Substitutions in a minibinder against a methyl-accepting chemotaxis protein

The surface this binder covers lies mainly along one helix of a methyl-accepting chemotaxis protein from Lysinibacillus. It is a long stripe of hydrophobic side chains, interspersed with serines and threonines and ending in a short loop.

Target sequence: MVMSLKNYMSRTIENVSNVAIESSDQSNDMAKSISETLQAIQHVAESSVETANIAEKISKQLNKFKL

The binder has 81 residues and lays two helices along this stripe.

Starting design: SRGVLESVLATLKALDVQADVEMDFAKALKARAKALKAAANGGDAPQNKRIIKTTDNLKDDIRGNKRTQQRLIRKARLLLS

The two are predicted to dock like this:
Amino acid sequence: MVMSLKNYMSRTIENVSNVAIESSDQSNDMAKSISETLQAIQHVAESSVETANIAEKISKQLNKFKL
Amino acid sequence: SRGVLESVLATLKALDVQADVEMDFAKALKARAKALKAAANGGDAPQNKRIIKTTDNLKDDIRGNKRTQQRLIRKARLLLS
């Protein structure tokens, strides 16, 4: 699972970089590139929120154990 | 039980690796946003400012997640000891 997620993220980062370089040529392509960048940011933010939710569930599970 | 705690620790370590990947991605997106701003030669300034601010906020959120995950990793290790 971890290796699969890391590979997906690495490919996504590479694709975003390639799009940024290729799309800087025109005004209309610039607006599209901005929109795609915002969508990519949203995907990372959703992943970060999911991570926070999992950590919260784990925190509650750990609180059931005595120290 | 020990099995549950070891599974939890493995999961937390995986989340920490994911946070490192997310941070690399956020840095790449910020670099792209700066390149787009420079290429625009002053056009679309409000949207470019929003993208850059959003990437900075995202990096802050990811750093917060890492702090939480590291705290929970320490707790799980103490419970296993």
């Amino acid at each position: 699972m971890v290796m699969s997620l890391k590979n997906y993220m690495s490919r996504t980062i590479e694709n975003v970089s390639n799009v940024a370089i290729e799309s800087s040529d025109q005004s209309n392509d610039m607006a599209k590139s901005i929109s795609e960048t915002l969508q990519a940011i949203q995907h990372v933010a959703e992943s970060s929120v999911e991570t926070a939710n999992i950590a919260e569930k784990i925190s509650k599970q750990l609180n059931k154990f005595k120290l | 039980s020990r099995g549950v705690l070891e599974s939890v620790l493995a999961t937390l370590k995986a989340l920490d690796v994911q946070a490192d990947v997310e941070m690399d991605f956020a840095k790449a997106l910020k670099a792209r946003a700066k390149a787009l701003k420079a290429a625009a030669n002053g056009g679309d300034a409000p949207q470019n400012k929003r993208i850059i601010k959003t990437t900075d906020n995202l990096k802050d959120d990811i750093r917060g997640n890492k702090r939480t995950q590291q705290r929970l990793i320490r707790k799980a290790r103490l419970l296993l000891s």

Every structure and outcome described here comes from computation, not from an experiment. Each design in this ranked series makes one substitution in the current lead, the best binder so far, which is initially the starting design.

Would one anticipate the V4L design to bind less well than the current lead?

Prediction: Yes, weaker binding is anticipated. Binder V4, early in the first helix, only grazes target Q61. With the longer leucine, the binder cannot be placed reliably, which so marginal a contact does not explain.

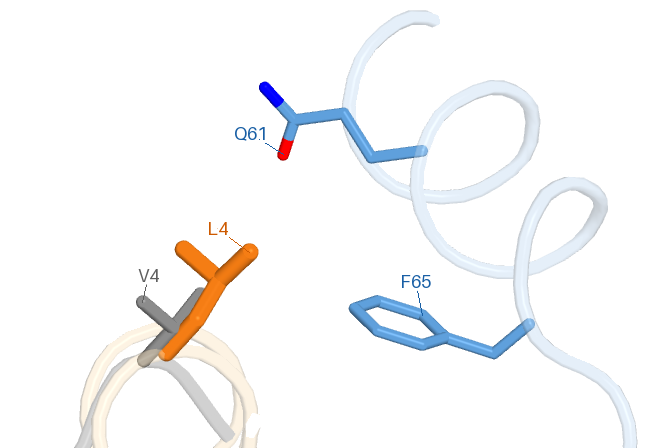
V4L, with the old side chain in gray, the new one in orange, and target Q61 and F65 in blue. Here and below, any dashes link polar atoms that lie close in one sampled model; the description keeps to bonds found in a majority of the models.

Would the L58I design bind more weakly or more strongly?

Prediction: Probably neither; roughly equal. Binder L58, in the second helix, rests against target V44 and A45, while isoleucine keeps only A45. Elsewhere, binder Q47 gains packing with target V19, and binder E22 loses it with target V44. These shifts may offset each other, and the substitution is not kept.

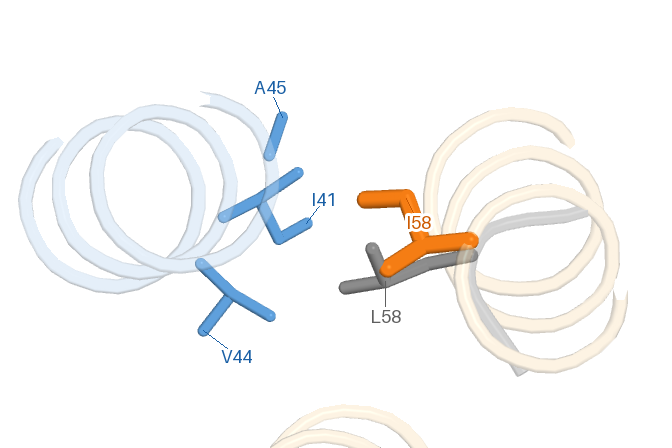
L58I beside target I41, V44 and A45.

In which direction does L5F shift affinity?

Prediction: Downward; affinity likely drops. Binder L5 lies against F65 in the target's terminal loop. Two aromatic rings can pair well, but this design has no dependable modelled arrangement, perhaps because the rigid ring fits poorly where leucine sits.

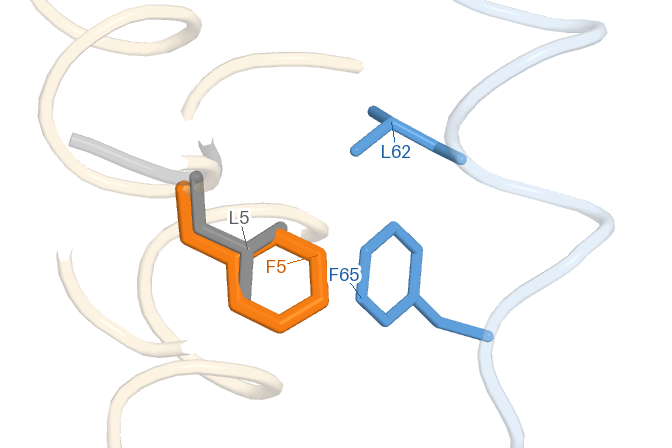
L5F beside target L62 and F65.

Is N65L a help, a hindrance, or neither for binding?

Prediction: A hindrance. Binder N65, in the second helix, hydrogen-bonds to both the backbone and side chain of target S48. Leucine is similar in size but its side chain can form neither bond, which may be why the binder's placement becomes uncertain.

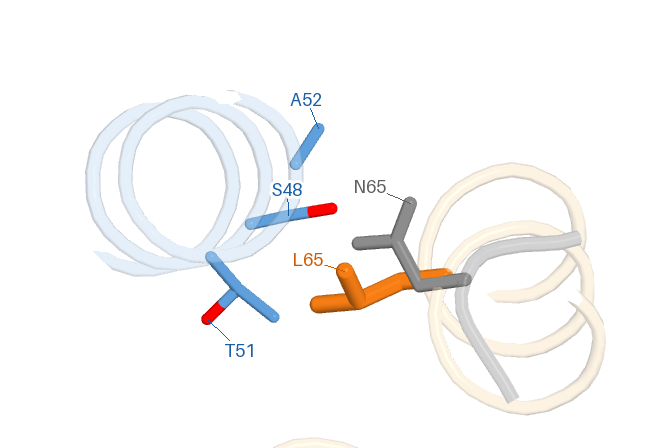
N65L beside target S48, T51 and A52.

If the current lead acquires L72V, which way does binding move?

Prediction: Downward, most likely. Binder L72 nestles among target A55, S59 and L62. Valine remains hydrophobic but is probably too short to span them, and no clear binding arrangement emerges.

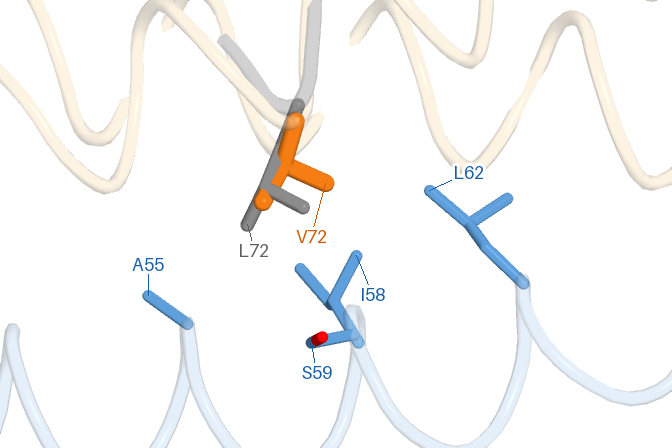
L72V beside target A55, I58, S59 and L62.

What is the net effect of N65S on binding?

Prediction: A net loss. Serine can form hydrogen bonds, yet may not reach target S48 as asparagine does, and the complex is left in doubt. Together with N65L, this suggests that the position needs both polarity and the appropriate reach.

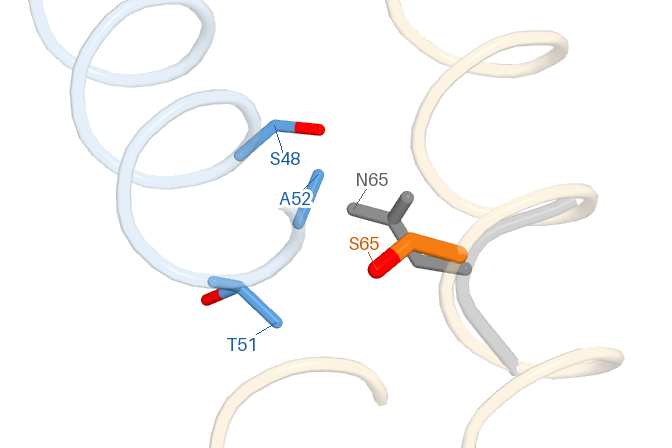
N65S beside target S48, T51 and A52.

Should one expect the L58F design to bind less well?

Prediction: Yes, weaker binding is expected. Leucine's fit against target V44 and A45 gives way to an unreliable placement. Since isoleucine is tolerated here, the likely difficulty is the ring's bulk. The starting design remains the current lead.

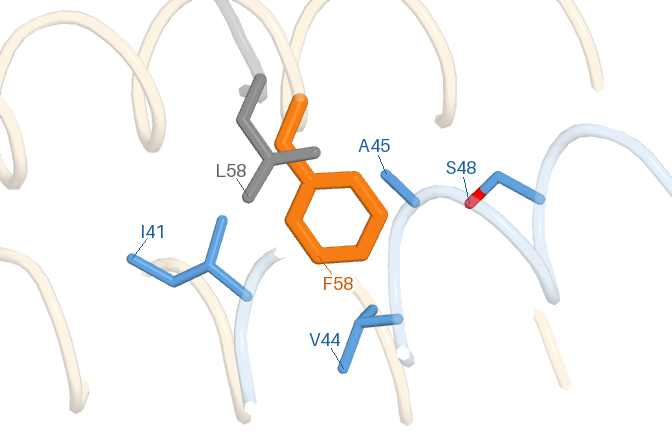
L58F beside target I41, V44, A45 and S48.

Would V8D weaken binding or strengthen it?

Prediction: Strengthen it, most likely, and by a large margin. Binder V8, in the first helix, contacts target L62. Aspartate instead lies against target I58 and hydrogen-bonds to target Q61, while binder A76 now meets target L62. The carboxylate plausibly adds a directional anchor while the hydrophobic stripe stays covered. This design becomes the current lead.

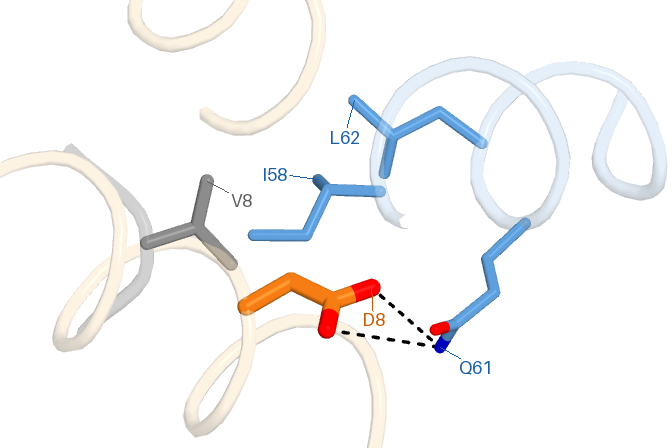
V8D beside target I58, Q61 and L62.

Which way does N48L shift affinity?

Prediction: Upward; affinity likely rises sharply. Binder N48, early in the second helix, only brushes target I34, whereas leucine packs against it. Replacing a polar amide with hydrocarbon probably shields that isoleucine better from water. The current lead now carries V8D/N48L.

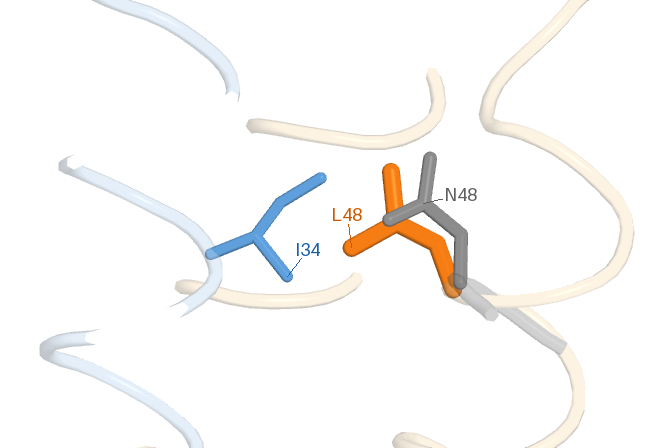
N48L beside target I34.

What is the verdict on S1Y for binding: help, hindrance, or neither?

Prediction: A hindrance. At the binder's N-terminus, serine and tyrosine alike make only glancing contact with target F65. The hydrogen bond from binder D8 to target Q61 disappears, however, which may account for the decline. Serine stays.

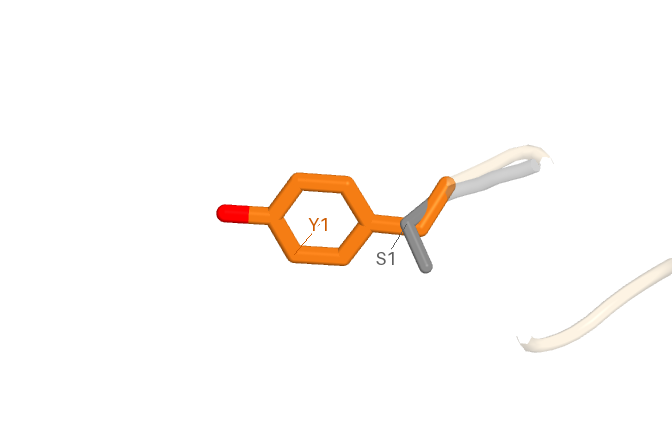
S1Y, with no target residue near enough to be drawn.

Supposing the current lead takes on T55I, where does binding go?

Prediction: Probably nowhere; it stays flat. Threonine and isoleucine, both branched close to the backbone, each sit against target I41 from the binder's second helix. The extra hydrocarbon seems to add little, and threonine is retained.

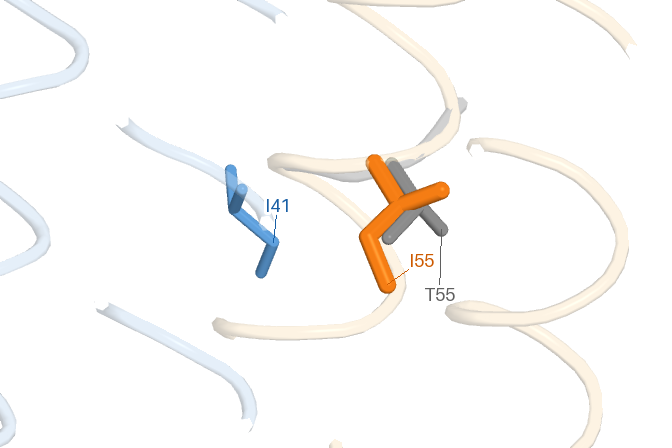
T55I beside target I41.

What net effect does G3A have on binding?

Prediction: No net effect. Alanine generally favors a helix more than glycine does, but neither makes lasting contact with the target from this spot in the first helix. The current lead is unchanged.

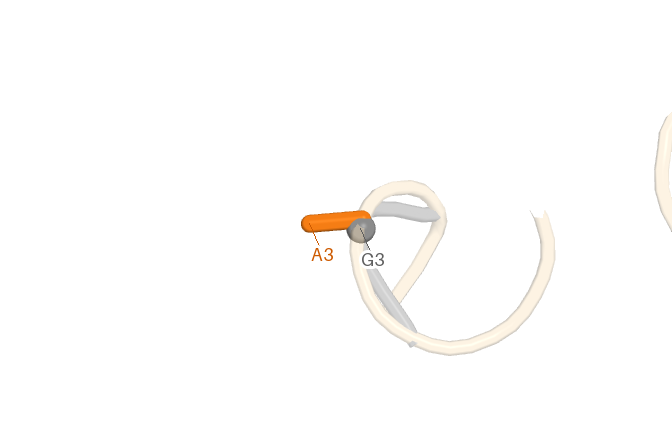
G3A, with no target residue near enough to be drawn.

Would one anticipate weaker binding from the T11I design?

Prediction: Yes, far weaker binding is anticipated. Binder T11 leans on target I58, so a more hydrophobic residue looks reasonable, yet the binder no longer has a well-defined placement. Crowding is possible, though the contacts do not settle the cause. The same exchange is tolerated at binder position 55, so surroundings evidently matter.

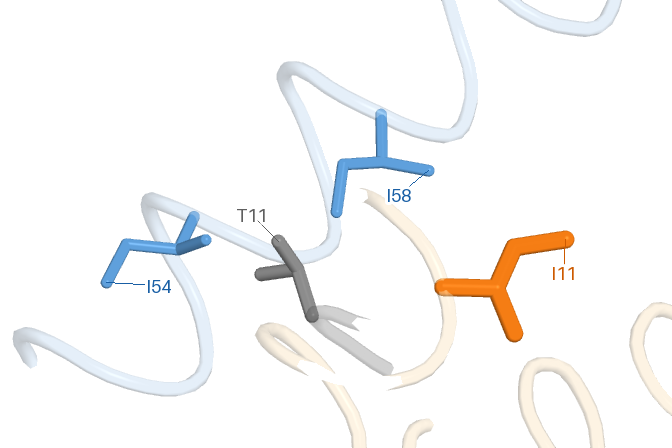
T11I beside target I54 and I58.

Would the E22Q design bind more weakly than the current lead, or more strongly?

Prediction: Probably neither; about equally. Binder E22, midway along the first helix, contacts target V44, S47 and S48 and hydrogen-bonds to S47. Glutamine keeps that bond and most of the packing and adds a bond to the same serine's backbone, while binder Q18 gains packing with target T51. The charge appears dispensable, but the substitution is not carried forward.

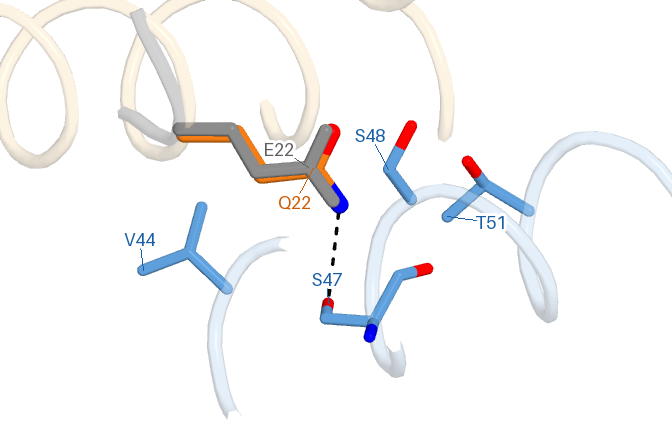
E22Q beside target V44, S47, S48 and T51.

In which direction does E22D move affinity?

Prediction: Neither; affinity is likely unchanged. The shorter aspartate still touches target V44 and hydrogen-bonds to target S47, although its other packing lapses and binder Q18 loses its bond to that serine. What remains may be sufficient. The current lead keeps glutamate.

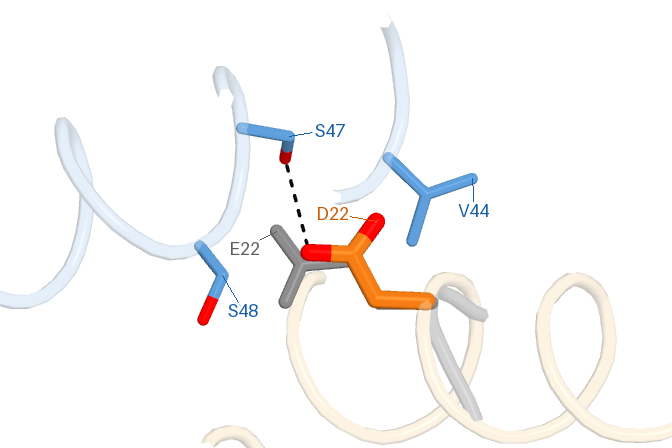
E22D beside target V44, S47 and S48.

Does R32N help binding, hinder it, or neither?

Prediction: It hinders binding severely. Binder R32, in the first helix, forms a salt bridge with target E36 and both hydrogen-bonds to and rests on target T37. With asparagine, no trustworthy complex emerges, probably because a short, neutral side chain supplies neither the charge nor the reach.

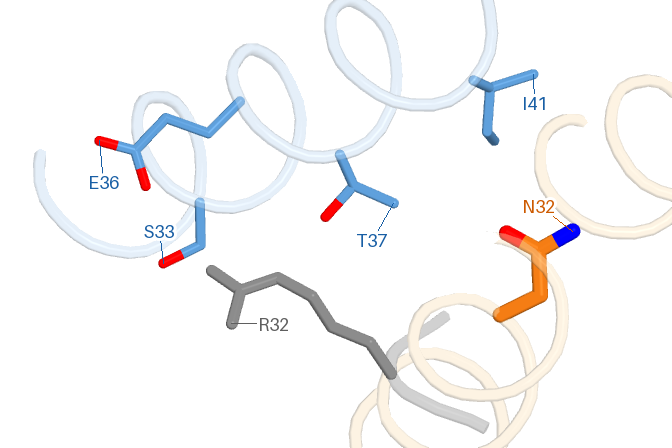
R32N beside target S33, E36, T37 and I41.

If Q69H is added to the current lead, which way does binding move?

Prediction: Probably nowhere. Binder Q69, in the second helix, skims target T51, and histidine skims both that residue and target A55. Binder Q18 gains packing with target T51, but position 69 itself seems peripheral, and glutamine stays.

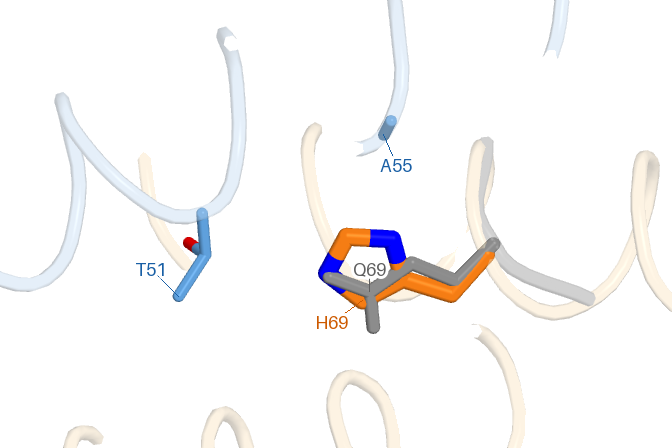
Q69H beside target T51 and A55.

The best design overall is V8D/N48L, which has a confidently modelled interface and is predicted to bind far better than the starting design.

Final design: SRGVLESDLATLKALDVQADVEMDFAKALKARAKALKAAANGGDAPQLKRIIKTTDNLKDDIRGNKRTQQRLIRKARLLLS

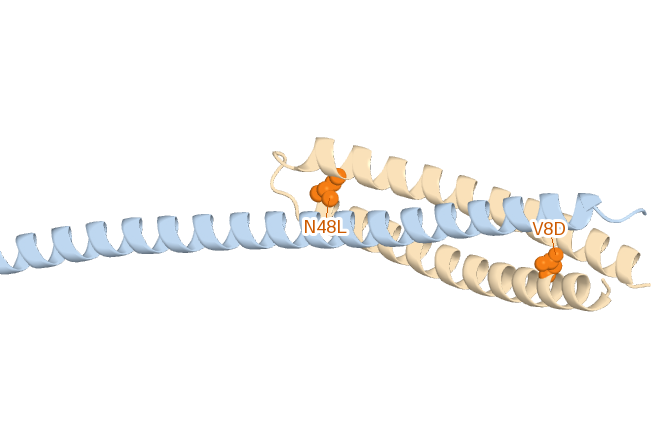
The final complex, with the target in pale blue, the binder in pale orange and the V8D/N48L side chains as orange spheres.

For this target, the predictions favor aliphatic side chains of matching size along the hydrophobic stripe. That means leucine at binder position 48 against target I34, at 72 against target A55, S59 and L62, and at 5 against target F65, with leucine or isoleucine at 58 over target A45.

They also favor specific polar partners: binder D8 for target Q61, binder R32 for target E36 and T37, and binder N65 for target S48. Binder position 22 accepts glutamate, glutamine or aspartate, each hydrogen-bonding to target S47, and the substitutions tried at binder positions 3, 55 and 69 make little predicted difference.

The predictions argue most strongly against trading binder R32 for the short, neutral asparagine, or binder T11 for isoleucine. They also disfavor aromatic rings at binder positions 1, 5 and 58, leucine at 4, the shorter valine at 72, and either leucine or serine at 65.